Mutations in a minibinder against Rhs-associated protein

The target is Rhs-associated protein: MNSYDEDLIKDLGLKDLLKYVKVNKKPKIFLDLIEQKFDFAGSKIDWLQTNKHHSKSSNHASLLSDALLFITELKERYLANNLQVIYIGDNLTEFGYQFELRHLEELLVYFLDIPQHHYFISLEGDWCICISFEDYLDFGFSLNKK

Starting minibinder: MTPEELEALKKRVGLQVKELFRRVHREEVAEAERRRAAGLPPEGGPGARTDWRNRALAAYRELAAL

A model of the two together, with the target as the first chain:
Amino acid sequence: MNSYDEDLIKDLGLKDLLKYVKVNKKPKIFLDLIEQKFDFAGSKIDWLQTNKHHSKSSNHASLLSDALLFITELKERYLANNLQVIYIGDNLTEFGYQFELRHLEELLVYFLDIPQHHYFISLEGDWCICISFEDYLDFGFSLNKK
Amino acid sequence: MTPEELEALKKRVGLQVKELFRRVHREEVAEAERRRAAGLPPEGGPGARTDWRNRALAAYRELAAL
Repeated sequence: MNSYDEDLIKDLGLKDLLKYVKVNKKPKIFLDLIEQKFDFAGSKIDWLQTNKHHSKSSNHASLLSDALLFITELKERYLANNLQVIYIGDNLTEFGYQFELRHLEELLVYFLDIPQHHYFISLEGDWCICISFEDYLDFGFSLNKK
Repeated sequence: MTPEELEALKKRVGLQVKELFRRVHREEVAEAERRRAAGLPPEGGPGARTDWRNRALAAYRELAAL
């Protein structure tokens, strides 16, 4: 068992948040889906090749507040609270963490505490939010409908 | 080393690793633009690895575990 996944699950359980989360121990299918639907530049999505791209540069001190505002704006414009999303870290965590988007703001601080790229992927793979290790915030819709 | 000195070291290394990630990201975006202009397929994907990224993360993880 990966200790980053163990610690994350423990922390969510202690905060009574794990009830909102479905732990997916084999998230590879969602990584494959994103690879099919998005172009990449190295290890990151090529955001210039997405629709409705929104981006922001943040920093360590303000990352949580910047990310919360960024998510609020995306919800106001594009994303309903009842949408299903899966969180996948790019390196340290091995599991995917699936929840309704309405819970993202409560969960976010626990994901951001892990020093990795954070992908929040729609289950259909048609949009993605990335909060990178270097504090970039990005959002876009896939140009590829499938 | 005092606990305060250790935390300062962790912060300094973390900032250096973030700056390395930013520099490499800019190079990867430039390469993707160049390939597109040349009509070549995009390269990369989730979990794409480079030796520098794995080395930097390994060092960061060792410090974080202290």

All structures and binding outcomes here are computed predictions, not measurements.

Step 1 makes Ala32Ile in helix 1 of the starting binder, which serves as the current lead. The alanine rests against target Ala41. Think of Ala32Ile as a large downgrade to predicted binding. The variant cannot be placed reliably on the target, perhaps because a branched side chain needs more room than a methyl group.

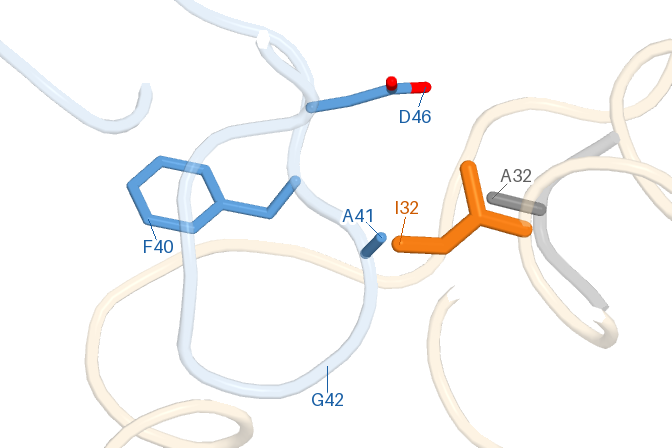
Ala32Ile overlaid on the earlier pose, with the old side chain gray, the new one orange, and target residues including Ala41 and Gly42 blue. Dashes in these pictures mark polar contacts in a single prediction; some don't hold up in repeat predictions, and the text doesn't count them.

Step 2, Arg22Val, replaces a helix 1 arginine that forms a salt bridge with target Asp135, hydrogen-bonds to the Glu134 backbone and lies against Tyr136. Relative to the current lead, the variant is predicted to bind worse. Its pose is uncertain, but a short, uncharged valine presumably supplies neither polar contact.

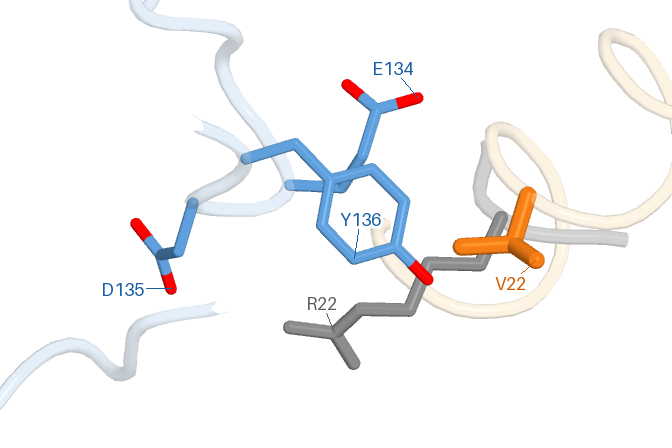
Arg22Val beside target Glu134, Asp135 and Tyr136.

Step 3 is Pro46Lys in the binder's loop, where proline nestles against target Leu31, Glu35 and Phe40. Benchmarked against the current lead, it ranks lower for predicted binding. No dependable pose emerges. A flexible, charged lysine may suit this partly hydrophobic patch less well than a compact ring.

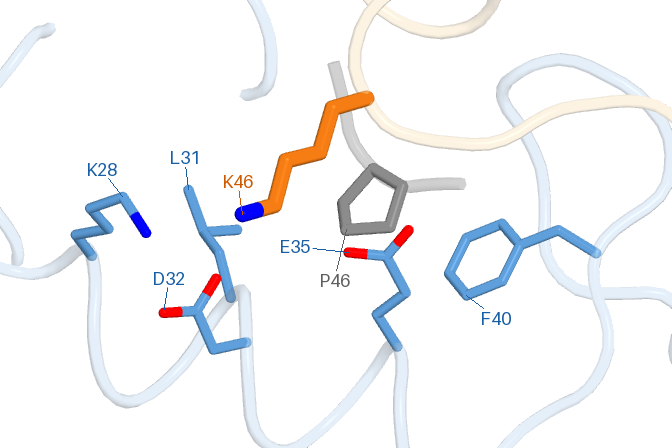
Pro46Lys overlaid on the earlier pose, near target Leu31, Glu35 and Phe40.

Step 4 pairs Lys18Ser with His25Gln in helix 1. The lysine touches target Phe133 and Glu134 and forms a salt bridge with Asp135, while the histidine meets target Tyr136. This binder is expected to be much looser than the current lead. Its placement is unresolved. Losing the charge pair is a plausible cause, though the two mutations cannot be separated.

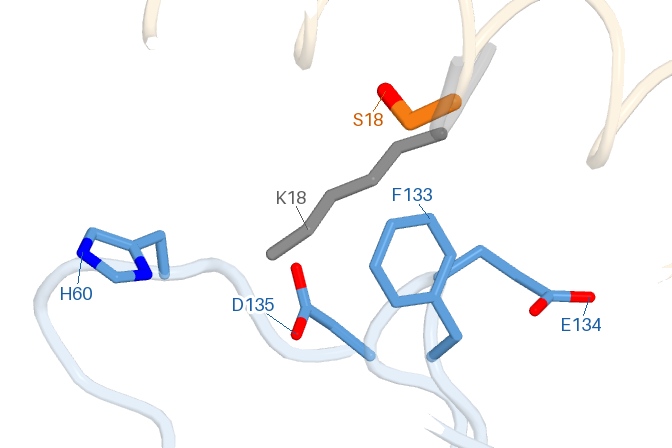
Lys18Ser overlaid on the earlier pose, with target His60, Phe133, Glu134 and Asp135.

Step 5, Arg36Val, removes a helix 1 arginine that pairs with target Asp46 and touches Gln49. The prediction is a large regression from the current lead. There is no trustworthy pose to inspect, but valine cannot form the salt bridge, which may anchor this end of the helix.

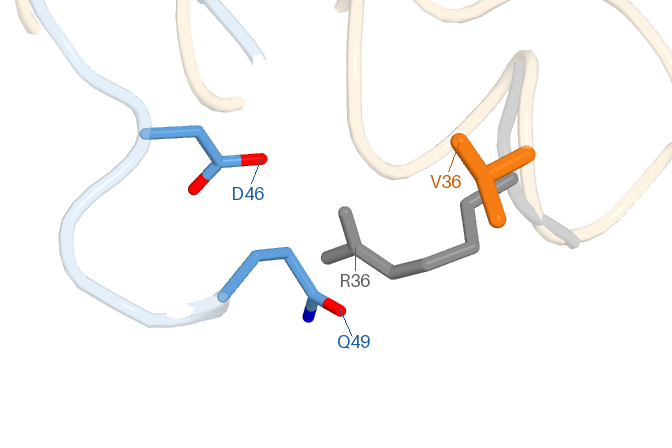
Arg36Val overlaid on the earlier pose, near target Asp46 and Gln49.

Step 6 combines Glu28Gln in helix 1 with Gly45Met in the loop. Both original residues meet target Gly42, the glycine through a hydrogen bond between backbones. The call on predicted binding is far worse. The complex is poorly defined. Methionine might distort the close approach of the backbones, although the lost glutamate charge could also matter.

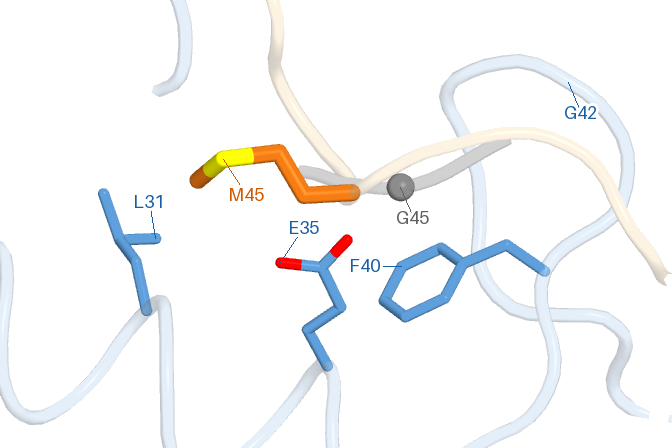
Gly45Met with target Leu31, Glu35, Phe40 and Gly42.

Step 7 makes Arg22His and His25Tyr in helix 1. The arginine engages target Glu134, Asp135 and Tyr136, and the histidine shares Tyr136. Think of the pair as a downgrade to modelled binding. No firm pose results. As with valine, replacing binder Arg22 probably sacrifices its salt bridge, but the new tyrosine's part is unknown.

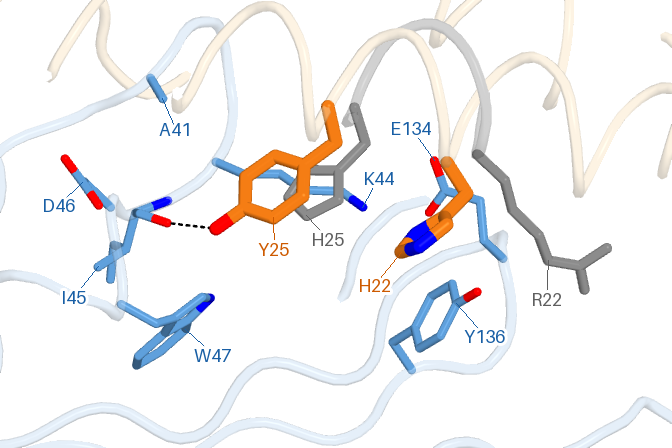
Arg22His and His25Tyr among target residues including Lys44, Glu134 and Tyr136.

Step 8 is Tyr60Gln in binder helix 2, where the ring lies against target Pro115 and Phe133. Relative to the current lead, it is expected to bind worse. The new contacts cannot be assigned, though glutamine likely covers these nonpolar residues less well than an aromatic ring.

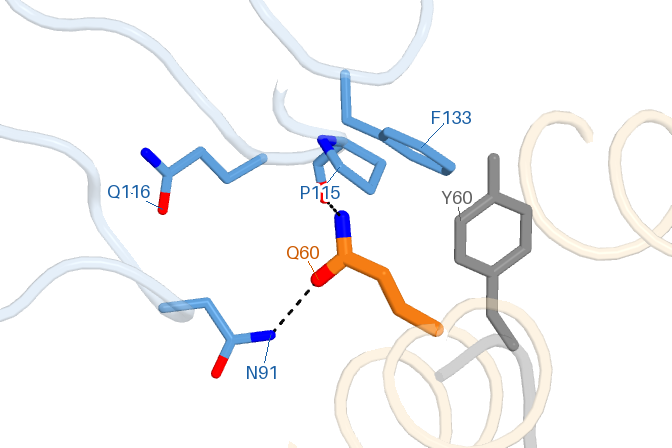
Tyr60Gln near target Asn91, Pro115, Gln116 and Phe133.

Step 9, Gly14Leu, changes a helix 1 glycine with no consistent target contact. Benchmarked against the current lead, it ranks higher for predicted binding and is carried forward. Leucine reaches target His60 and Phe133. Binder Leu15 also meets His60, and binder Lys18 and His25 gain hydrogen bonds to the target's Phe133 backbone and Lys44, respectively. Contacts from binder Arg36 to target Gln49 and binder Leu57 to target Asn91 drop out. Leucine probably fills vacant space, and may also steady the helix.

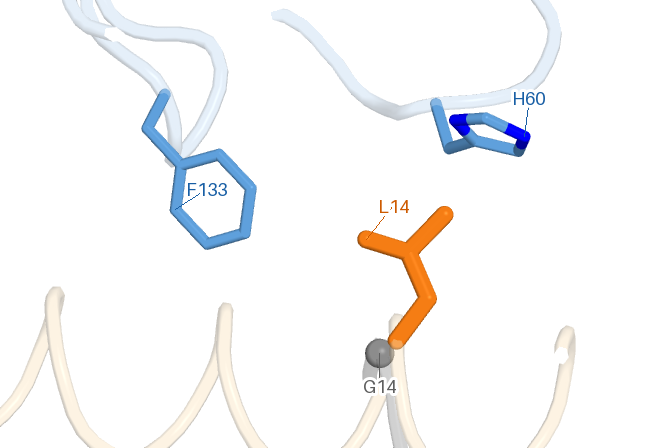
Gly14Leu beside target His60 and Phe133.

Step 10 pairs Phe21Met with Glu28Tyr in helix 1. The phenylalanine sits against target His117, Phe133 and Glu134, and the glutamate against target Gly42. The binder is predicted to be far looser than the current lead. It finds no convincing placement. Lost aromatic packing, added bulk near the target loop, or both could be responsible.

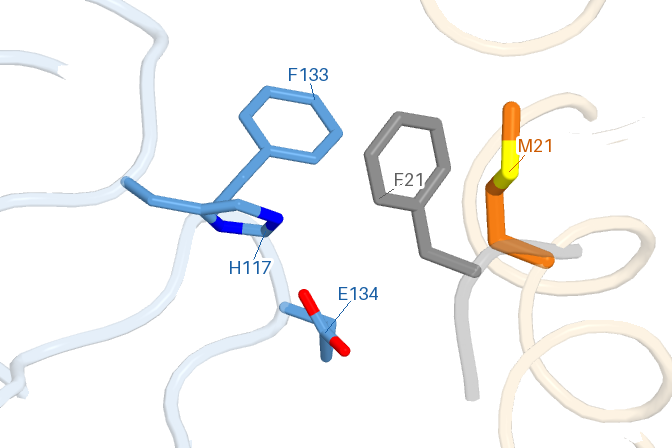
Phe21Met overlaid on the earlier pose, with target His117, Phe133 and Glu134.

Step 11 is Gly44Tyr, at a loop glycine that only grazes target Phe40 and Gly42. The computed result is a large regression from the current lead. Tyrosine contacts target Gly42, and binder Glu28 gains hydrogen bonds to target Ser43. However, binder Pro42 and Pro46 leave target Asp39 and Leu31, and binder Glu43 loses its backbone bond to Gly42. Accommodating the ring appears to unseat the loop.

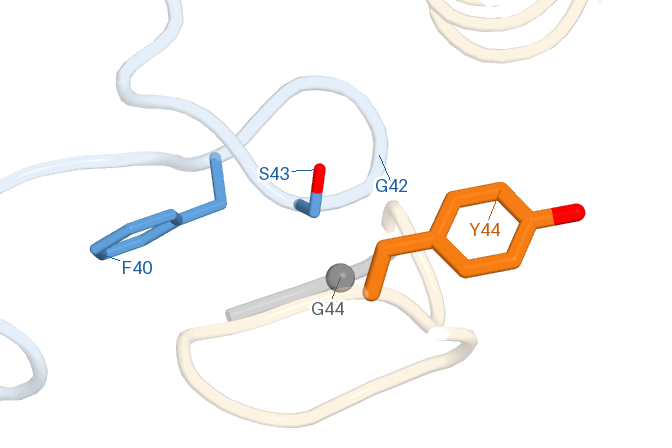
Gly44Tyr near target Phe40, Gly42 and Ser43.

Step 12, Gly44Asp, changes the same lightly touching glycine. The call on predicted binding is worse. Aspartate finds no lasting partner. Binder Leu57 regains target Asn91, but binder Glu43 and Gly45 lose their backbone bonds to target Gly42, and binder Pro46 again leaves target Leu31. Similar damage from such different side chains suggests that the loop's shape depends on glycine here.

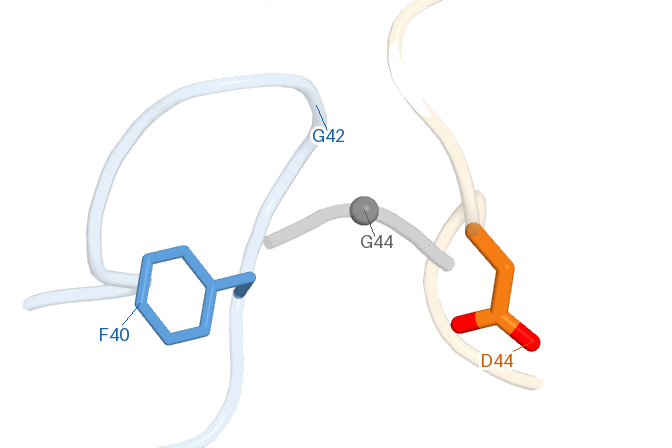
Gly44Asp near target Phe40 and Gly42.

Step 13 combines Glu43Ile in the loop with Leu57Gly in helix 2. The glutamate's backbone bonds to target Gly42, and the leucine now rests on target Phe133. Think of this pair as a predicted downgrade to binding. Isoleucine keeps the backbone bond, whereas glycine merely brushes target Asn91 and Leu92. Binder Lys18 loses its bond to the Phe133 backbone, though binder Arg36 recovers target Gln49. Lost leucine packing may contribute, but neither mutation is tested alone.

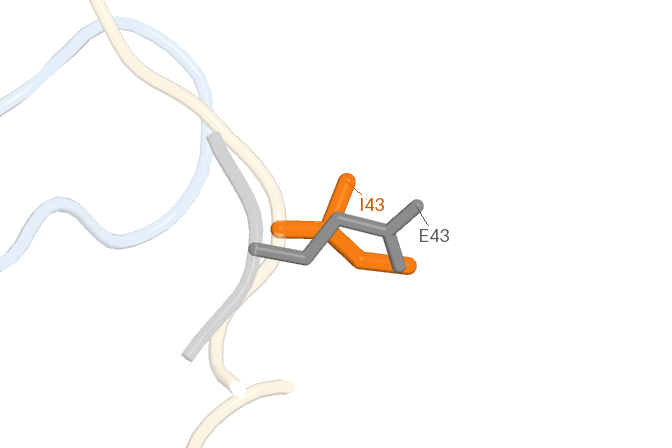
Glu43Ile, with no target residue near enough to be drawn.

Step 14 is Lys18Gly in helix 1. The lysine hydrogen-bonds to target His60 and the Phe133 backbone, touches Glu134 and pairs with Asp135. Relative to the current lead, the variant is predicted to bind far worse. Its pose is undetermined. Glycine removes the side chain behind those interactions and probably loosens the helix too.

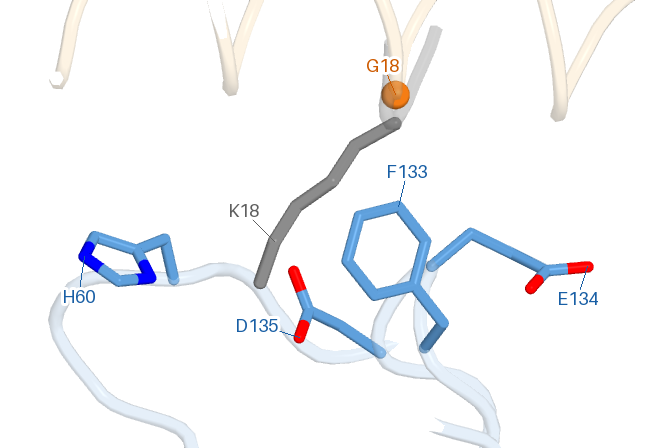
Lys18Gly overlaid on the earlier pose, with target His60, Phe133, Glu134 and Asp135.

Step 15, Arg49Tyr, replaces a loop arginine that has no regular partner on the target. Benchmarked against the current lead, it ranks higher for computed binding and is kept alongside Gly14Leu. Tyrosine settles against target Gly42. Binder Glu28 gains hydrogen bonds to target Ser43 as binder Arg53 loses its own, and binder Arg61 bonds to target Tyr4. The ring plausibly offers a firmer packing surface than the mobile arginine.

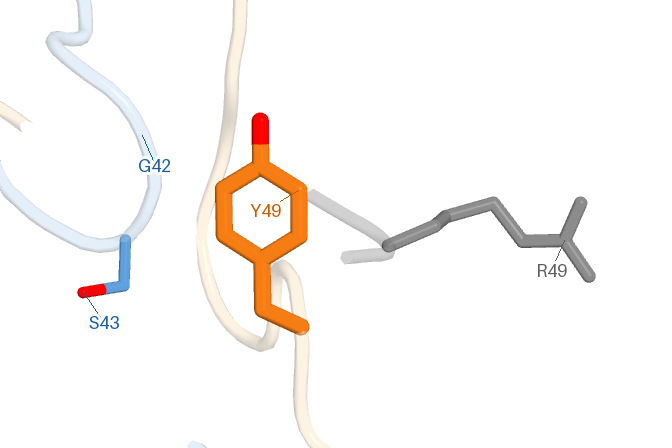
Arg49Tyr beside target Gly42 and Ser43.

Step 16 is Val17Arg in helix 1, where valine touches target Phe133. The binder is expected to be about on par with the current lead, which stays unchanged. Arginine keeps the contact, presumably through its hydrocarbon stem. Binder Tyr60 takes over from Leu57 against target Pro115, while binder Lys18 and Arg61 lose hydrogen bonds to target His60 and Tyr4.

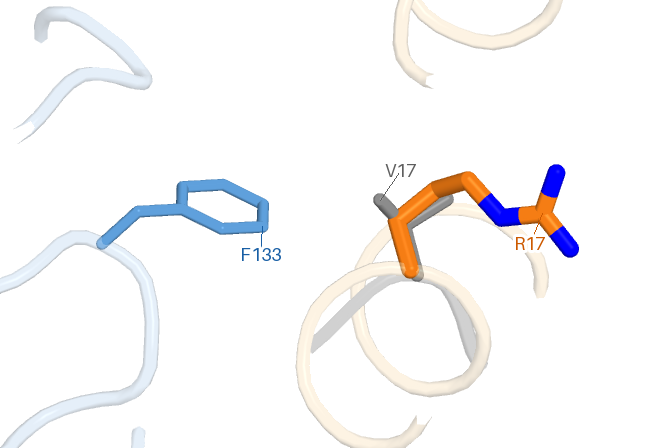
Val17Arg beside target Phe133.

Step 17 applies Lys18Gly to the lead that now contains Arg49Tyr. The lysine still engages target His60, Phe133, Glu134 and Asp135. The prediction is again a large regression, with no reliable pose. The added loop tyrosine apparently cannot make up for this lysine.

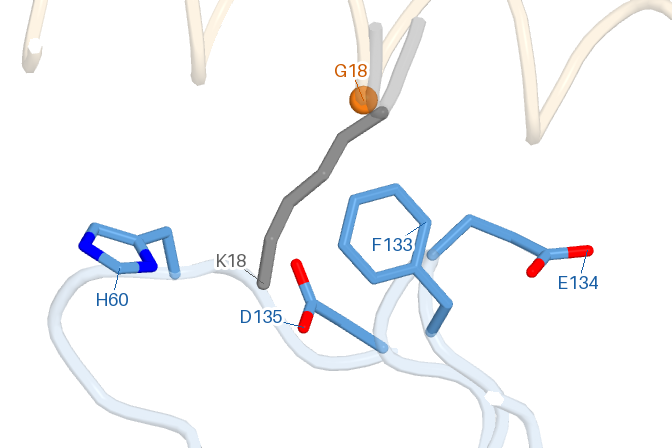
Lys18Gly overlaid on the earlier pose, near target His60, Phe133, Glu134 and Asp135.

Step 18 pairs Lys11Leu in helix 1 with Trp52Glu in helix 2. Neither original residue holds a persistent target contact. The call on predicted binding is far better, and both mutations join the current lead. Leucine only skims target His60, and glutamate makes no stable contact. Elsewhere, binder His25 meets target Lys44, the binder Gly47 backbone bonds to target Asp90, and binder Tyr49 lies against target Ser43. Binder Lys18 and Glu28 lose hydrogen bonds to target His60 and Ser43. The new side chains' contacts do not explain the gain, and neither can be credited alone.

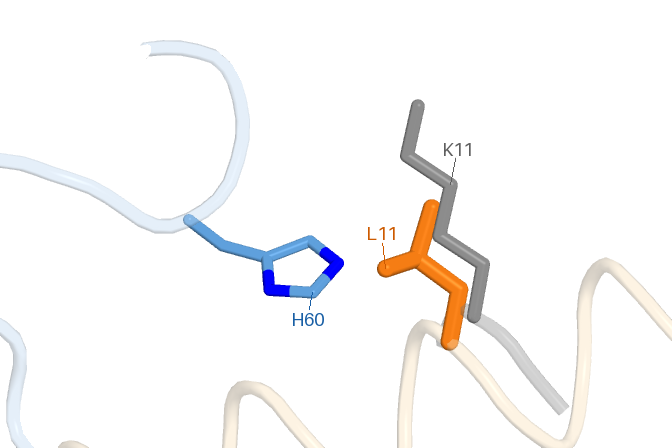
Lys11Leu near target His60.

Step 19 combines Val17Met in helix 1 with Pro42Tyr in the loop, at residues touching target Phe133 and Asp39, respectively. Think of the pair as a large downgrade to predicted binding. Methionine retains Phe133, and tyrosine lies against target Phe40 and Ala41, hydrogen-bonding to their backbones. Binder Glu43 loses its backbone bond to target Gly42, however, and binder Leu57 leaves Phe133. Removing proline may reshape the loop, though methionine could share the blame.

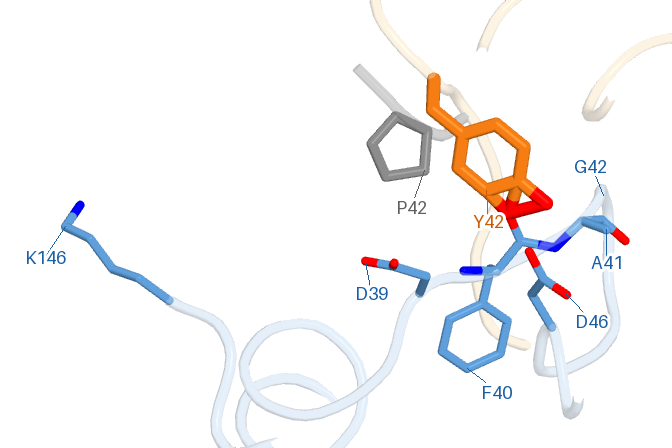
Pro42Tyr among target residues including Asp39, Phe40, Ala41 and Gly42.

The best design overall comes from step 18. It carries Lys11Leu, Gly14Leu, Arg49Tyr and Trp52Glu, and ranks far above the start for predicted binding.

Its sequence is: MTPEELEALKLRVLLQVKELFRRVHREEVAEAERRRAAGLPPEGGPGAYTDERNRALAAYRELAAL

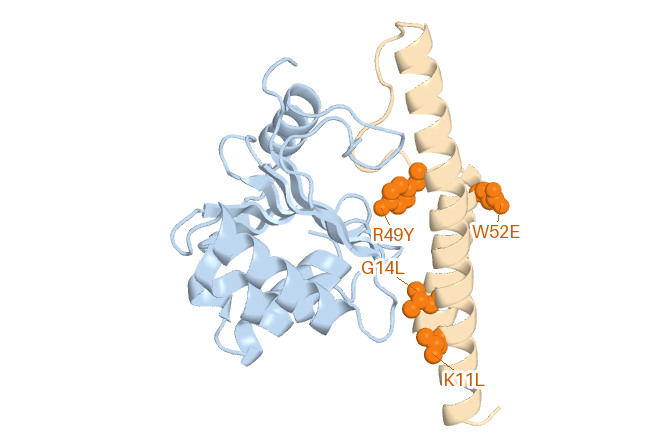
The whole final complex, with the target pale blue, the binder pale orange and side chains that differ from the start as orange spheres.

The predictions favor a binder that surrounds target Phe133 with nonpolar surface, supplied here by binder Leu14, Val17, Phe21 and Leu57. Leucine at position 14 helps as a single mutation, while position 17 also tolerates arginine. Binder Tyr60 is preferred over glutamine in the starting design, although it is not among the final contacts. Long, positively charged side chains are favored opposite the target's aspartates: binder Lys18 and Arg22 at target Asp135, and binder Arg36 at target Asp46. Binder position 32, facing target Ala41, does better with a small alanine than with isoleucine.

In the binder's loop, the predictions favor Gly44, Pro46 against target Leu31 and Phe40, and a backbone that lets positions 43 and 45 hydrogen-bond to target Gly42. They also favor binder Tyr49, which in the final design lies against target Ser43 and Asn91 and hydrogen-bonds to Asp90 and the His117 backbone. Binder Leu11 and Glu52 are favored together, for reasons that remain unclear. The changes to avoid are shortening the salt-bridging residues, stripping nonpolar cover from target Phe133, and adding loop side chains that cost the backbone its hold on target Gly42.